Researcher: An arginine on a target loop, facing acidic side chains of the binder, marks this site. The target is the sarcosine oxidase gamma subunit from Yoonia: MARLIALGAFGDLLPLQVGDVTCTEVVRETLFSVAPYRGQQKAVSAGLKTQLGLTLPAVGRRRAAGDVICQWIGHDAWIVSAPVTLDGLAAVTDQSDGYATLEITGASVEAVLARLVPLDLRSATFKVNHTARSLLGHLPVSITRTGPQAFEVMVMRSMAASLVHDLQEAMTGVAARGSA

The starting design is a 76-residue minibinder: SKVKEMLEILKKLRKTESYKELAKENKSFKEDGEELYQTLEDNKDGGGLSPRNLRIAKDALEWIIKDLEKYEEANQ

Predicted complex (target, then binder):
């Protein structure tokens, strides 16, 4: 009974719901960072296509094939949710234990994130499959829109509990405003 | 398949003059169309996208359609 779930990076902190906003863990068993060497982005993209069936997305974007994602995560680097070998074309690092990802959803999700994230996350400017490197509170995160009322937030695994606590506080504040 | 259906819709949209005009004026819109096209093309055969990633691709297509409709209303 007590062992019905495998504890992920968030332990038993998720799922979390306050008001109309929900946070749930996104489990990715593998993550590899990919940083193409200068001039090698086309070759890296071809290698990803051959091995994983997806090409390298543009800066600030995510692509998918099957349940595999590739997304830009900052200065000349991408994260891929599957193993890849890029034969001297890119620095490839196993990050499977380095990150934690949650999905945050709900009618008030933009109001919650607006308390913490200094980006314009409105749907007219930050659209589905747009991804950005930002702060959430003081935590460095990657944030991706995945639907009209849905975002993914990826953080260093060591900061997973801090992410949940910051989100819970913001969610509580938004819910209290609606009920007061 | 659902991926092939969305790909055919996007191909038709990309042929319209409104789409071509908006893509010339708006780099983000152009990039969004190219990214979705590549995603759908990459996944058009077999069991392509997972259910979650299929929903995300559908939402991306709906955003492209909304942007195009907004452009058409503004330029009639």
């Amino acid at each position: 009974m007590a062992r019905l779930i495998a504890l992920g990076a968030f332990g038993d902190l998720l799922p979390l719901q306050v008001g109309d906003v929900t946070c749930t863990e996104v489990v990715r068993e593998t993550l590899f960072s990919v940083a193409p060497y200068r001039g090698q982005q086309k070759a890296v993209s071809a290698g990803l296509k051959t091995q994983l069936g997806l090409t390298l997305p543009a800066v600030g974007r995510r692509r998918a094939a099957g349940d595999v994602i590739c997304q830009w995560i900052g200065h000349d680097a991408w994260i891929v949710s599957a193993p890849v070998t890029l034969d001297g074309l890119a620095a490839v690092t196993d990050q499977s234990d380095g990150y934690a990802t949650l999905e945050i959803t709900g009618a008030s999700v933009e109001a919650v994130l607006a308390r913490l994230v200094p980006l314009d996350l409105r749907s007219a400017t930050f659209k589905v499959n747009h991804t950005a490197r930002s702060l959430l509170g003081h935590l460095p995160v990657s944030i991706t829109r995945t639907g009209p009322q849905a975002f993914e937030v990826m953080v260093m695994r060591s900061m997973a509990a801090s992410l949940v606590h910051d989100l819970q506080e913001a969610m509580t504040g938004v819910a209290a405003r609606g009920s007061a | 398949s659902k991926v092939k259906e969305m790909l055919e819709i996007l191909k038709k949209l990309r042929k319209t003059e409104s789409y071509k005009e908006l893509a010339k004026e708006n780099k983000s819109f152009k990039e969004d169309g190219e990214e979705l096209y590549q995603t759908l093309e990459d996944n058009k055969d077999g069991g392509g996208l997972s259910p979650r990633n299929l929903r995300i691709a559908k939402d991306a297509l709906e955003w492209i359609i909304k942007d195009l409709e907004k452009y058409e209303e503004a330029n009639q």

How does it sit?

Modeller: Binder helix 3 runs past that arginine, target R61, the following loop meets target A64 to D67, and helix 4 lies against target V128 and T146. All structures and binding effects here are computed predictions, not measurements.

Researcher: In the model, does the binder replacement E35D tighten or loosen the complex?

Modeller: Neither; the modelled complex is about as good, so the start remains the current lead. On helix 3, E35 packs against target P57, A58 and R61, hydrogen-bonds to the A58 backbone and pairs with R63. The shorter aspartate keeps only salt bridges, to R61 and R63, which may compensate.

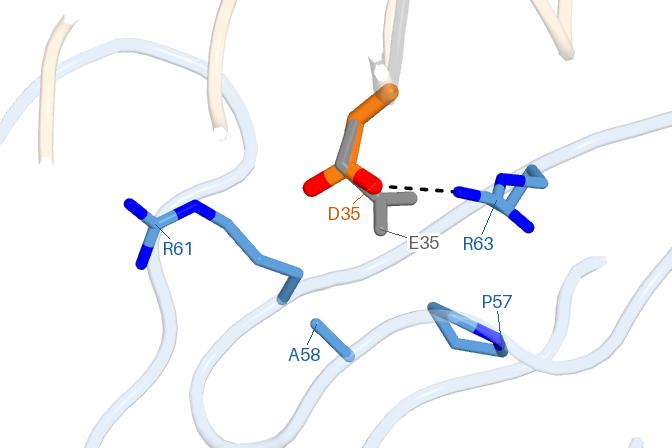
E35D beside target P57, A58, R61 and R63, with the old side chain gray, the new one orange and target residues blue. In every panel, a dashed line is a polar contact in that particular model; the description keeps to bonds found in a majority of the models.

Researcher: Would S28K with K66E hurt binding?

Modeller: No, it is predicted to help greatly, and this mutant becomes the current lead. On helix 3, S28 hydrogen-bonds to target R61, whereas lysine reaches the target T125 backbone. Binder position 66 makes no lasting contact either way. Binder W63 gains packing on target R145 and P148, and binder R55 trades target E103 for the T146 backbone. Neither replacement can take sole credit.

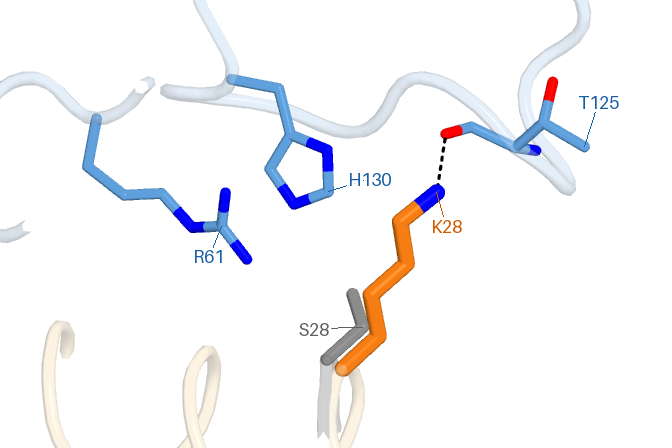
S28K with target R61, T125 and H130.

Researcher: Would one anticipate weaker binding from R52E with I56V?

Modeller: Yes, much weaker binding is anticipated, with no reliable pose. On helix 4, R52 forms salt bridges with target E103 and E152, despite nearby target R28 and R62, and I56 rests on target T146. Glutamate might repel those acids and valine might pack less well, but the effects are inseparable.

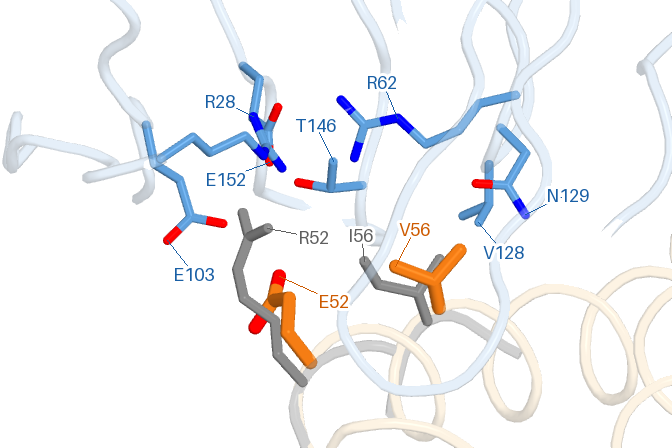
R52E and I56V overlaid on the current lead's pose, near target E103, T146 and E152.

Researcher: Can I order K28R without worrying about losing binding?

Modeller: Yes, predicted binding improves, making this the current lead. Both side chains hydrogen-bond to the target T125 backbone, so the contacts don't explain the gain. Arginine's broad guanidinium group may offer better geometry.

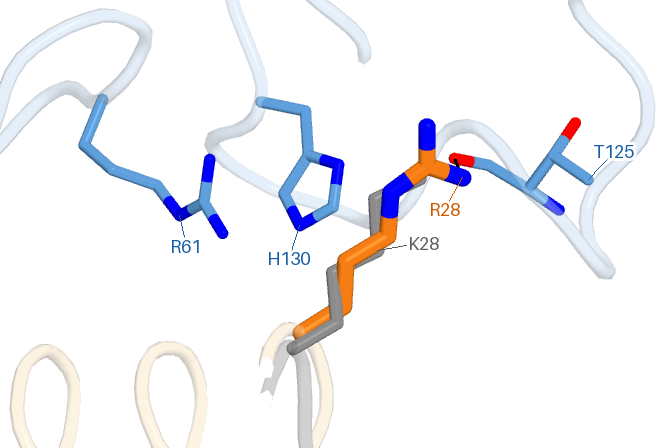
K28R with target R61, T125 and H130.

Researcher: Does R52A with D67L tighten or loosen the modelled complex?

Modeller: It loosens it sharply, leaving no dependable arrangement. Alanine cannot pair with target E103 and E152, and leucine removes the salt bridge from binder D67 to target K127. Helix 4 loses charge pairing at both ends, and either loss could matter.

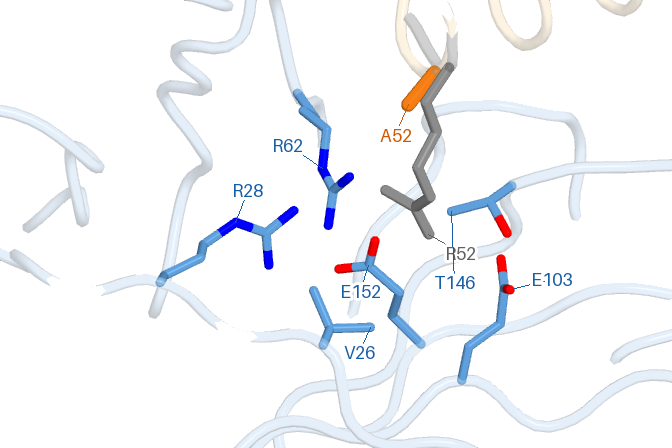
R52A overlaid on the current lead's pose, near target R62, E103 and E152.

Researcher: Would D32Y with A60I hurt how the binder sticks?

Modeller: Yes, it's predicted to hurt badly, and the placement becomes uncertain. D32, on helix 3, pairs with target R61 and hydrogen-bonds to H130, while A60, on helix 4, touches target V128. Tyrosine removes the charge, and β-branched isoleucine may fit awkwardly, but neither is isolated.

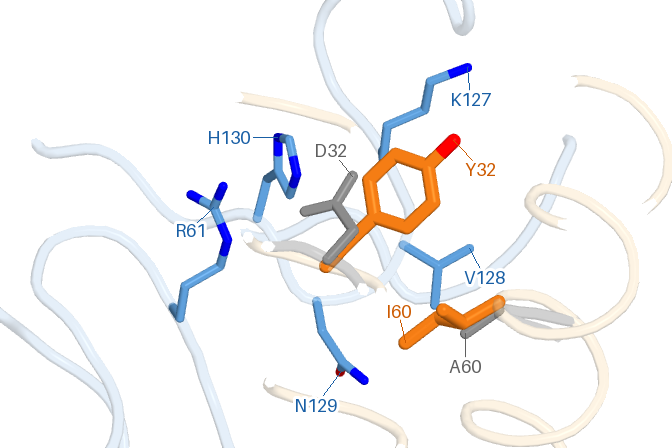
D32Y and A60I overlaid on the current lead's pose, near target R61, V128 and H130.

Researcher: Should one expect T39E with D42F to bind less well than the current lead?

Modeller: Yes, far weaker binding is expected, in a different pose. On helix 3, T39 only grazes target R63 and A64, but D42 pairs with target K49 and hydrogen-bonds to T55. Neither new residue holds a contact. Phenylalanine cannot supply those polar bonds, a plausible cause, though T39E may contribute.

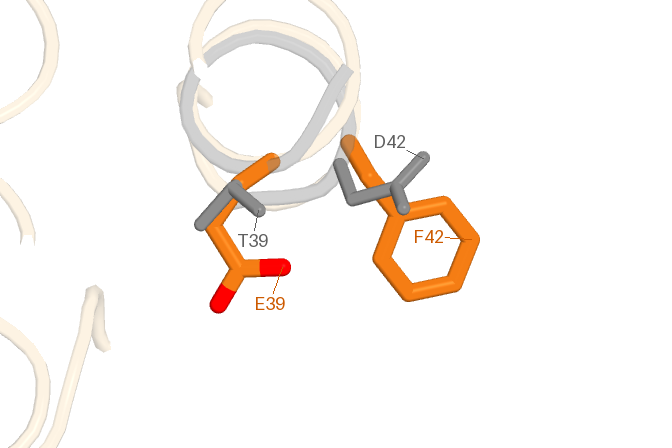
D42F and T39E, with the old binder overlaid on the mutant's pose and no target residue near enough to draw.

Researcher: Can I order E35S and expect to keep binding?

Modeller: No, predicted binding drops steeply, with no convincing pose. Serine is short and neutral, so it presumably cannot replace E35's salt bridge to target R63, packing on R61 or hydrogen bond to A58. Given the earlier aspartate result, charge seems more important than length.

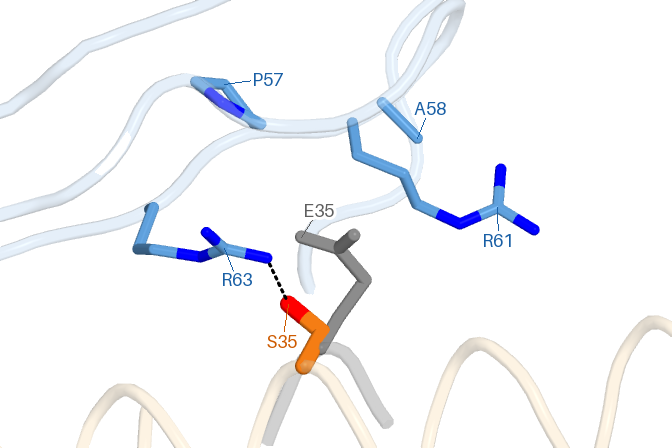
E35S with target P57, A58, R61 and R63.

Researcher: In the model, does E35A with L49K tighten or loosen things?

Modeller: It loosens the modelled complex greatly, and no pose is trustworthy. Alanine removes the same acid, while lysine puts a charge where the binder's loop residue L49 packs on target A64 and A65. Losing the acid could suffice, so lysine's effect stays unknown.

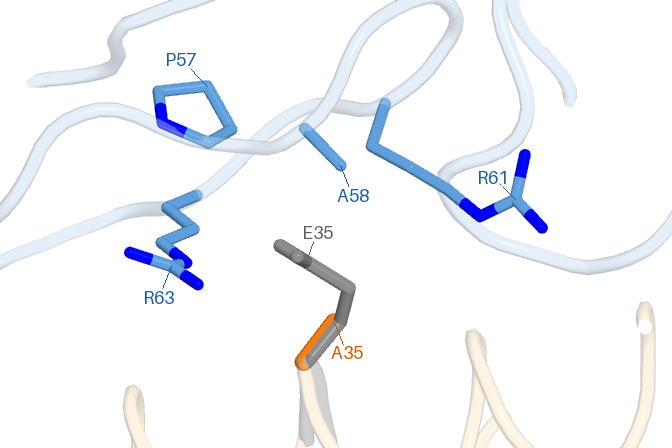
E35A overlaid on the current lead's pose, near target A58, R61 and R63.

Researcher: Would R52H with W63G hurt binding?

Modeller: No, the prediction shows little effect, and the current lead stays. Histidine only brushes target E103 and E152. Glycine gives up W63's packing, from helix 4, on target S123, K127, V128, R145 and P148, while binder E35 gains packing on target A58. The contacts don't explain this tolerance, but apparently neither large side chain is indispensable.

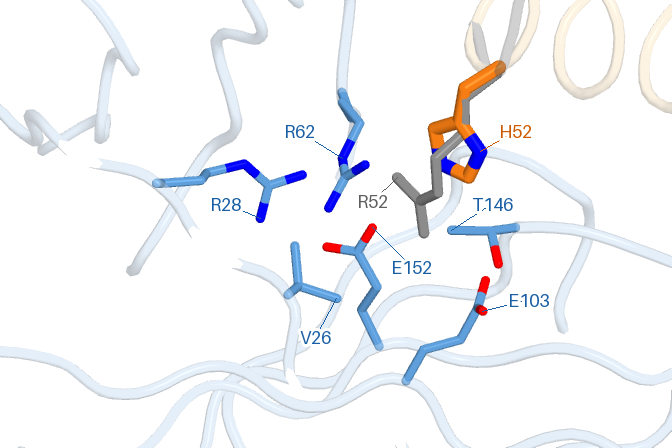
R52H with target R28, R62, E103 and E152.

Researcher: Would one anticipate weaker binding with E35W and S50F?

Modeller: Yes, a large loss is anticipated, without a settled pose. Tryptophan offers target R61 and R63 no negative charge. Binder S50, in the loop, hydrogen-bonds to the target G66 backbone and touches target D67, where phenylalanine might crowd. Either replacement could be responsible.

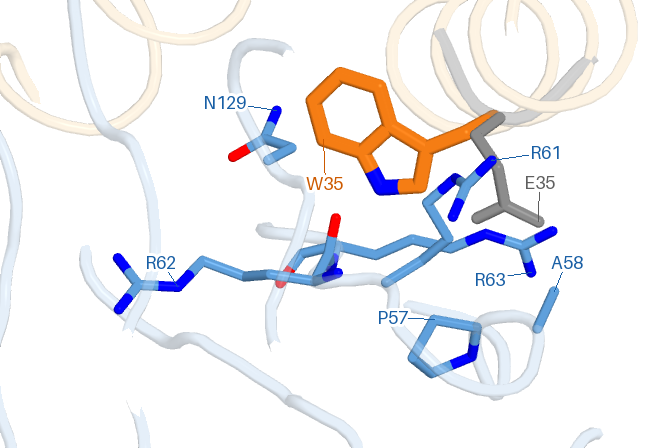
E35W overlaid on the current lead's pose, near target A58, R61 and R63.

Researcher: Can I order E35S with R52K without risking binding?

Modeller: No, computed binding falls heavily and the pose is unreliable. Lysine keeps a positive charge for target E103 and E152, but serine again removes the acid facing R63. E35S alone does comparable damage, so this says little about lysine.

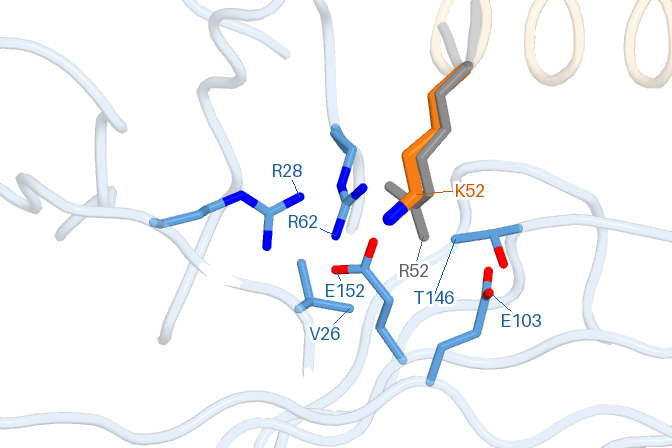
R52K overlaid on the current lead's pose, near target R62, E103 and E152.

Researcher: Does the binder replacement R28G tighten or loosen the modelled complex?

Modeller: It loosens it greatly, with no clear placement. Glycine has no side chain to reach the target T125 backbone. The starting serine docks without that bond, so glycine's tendency to destabilize helices may also matter.

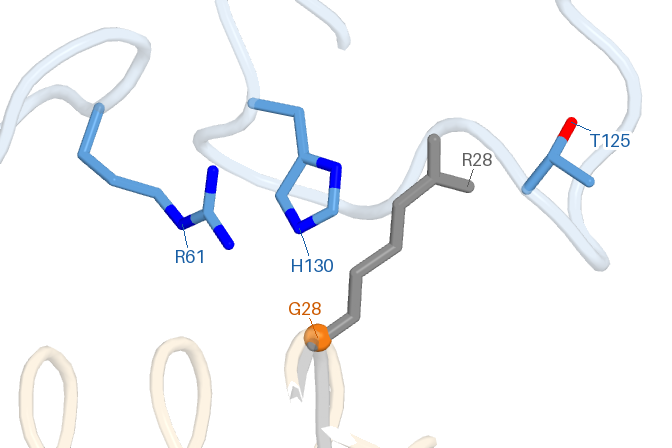
R28G overlaid on the current lead's pose, near target R61, T125 and H130.

Researcher: Would E35D with D42S hurt?

Modeller: Yes, it's predicted to hurt considerably. D35 again pairs with target R61 and R63, but S42 merely skims target G53, losing the bonds to K49 and T55. E35D is roughly neutral in the starting design, so suspicion falls on D42S, although the backgrounds differ.

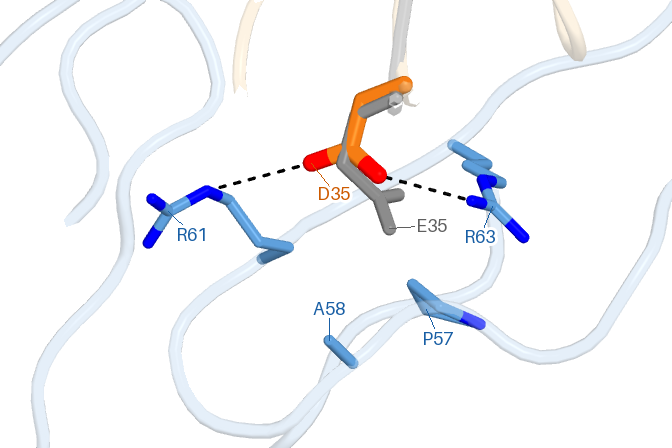
E35D with target P57, A58, R61 and R63.

Researcher: Would one anticipate A60H binding less well than the current lead?

Modeller: No; one would anticipate better binding, and it becomes the current lead. Histidine keeps alanine's packing on target V128 and adds a hydrogen bond to N129, probably because its ring offers both a flat surface and polar nitrogens. Binder E31 also gains packing on target A58 and R61, and E35 on A58.

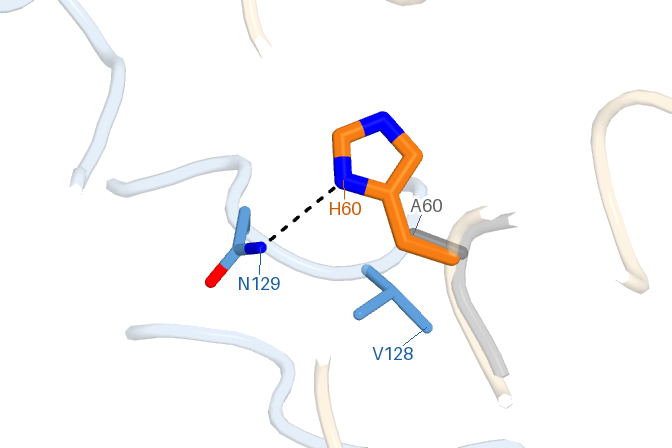
A60H with target V128 and N129.

Researcher: Which design is best overall?

Modeller: That mutant, which carries S28R, A60H and K66E relative to the start. It has a confidently modelled interface and far better predicted binding: SKVKEMLEILKKLRKTESYKELAKENKRFKEDGEELYQTLEDNKDGGGLSPRNLRIAKDHLEWIIEDLEKYEEANQ

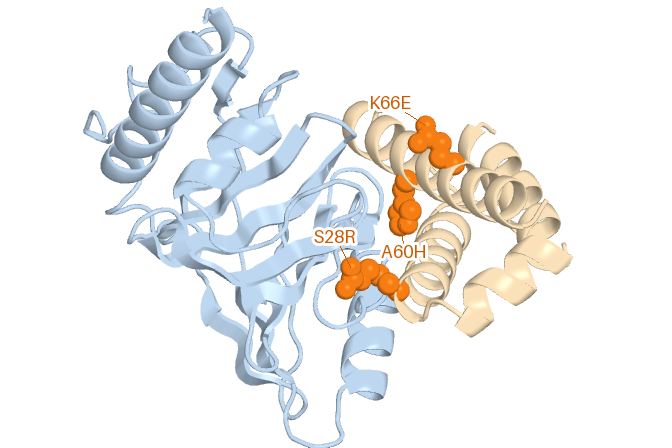
The final complex, with the target pale blue, the binder pale orange and side chains differing from the start as orange spheres.

Researcher: What does this target want from a binder?

Modeller: The predictions favor an acidic face on helix 3. The clearest case is binder position 35, beside target R61 and R63. Aspartates at 42, facing target K49 and T55, and at 32, facing R61 and H130, also look worth keeping, though that evidence comes from paired replacements. Arginine is favored at binder 28, reaching the target T125 backbone, and histidine at 60, against target V128 and N129.

The loop's L49 and S50, along with binder I56 and D67, make contacts whose individual value is unresolved. E66 stays without proven benefit, and R52 and W63 appear replaceable, at least by histidine and glycine together. The predictions argue against glycine at 28, a neutral residue at 35 and, less certainly, removing the acids at 32 and 42.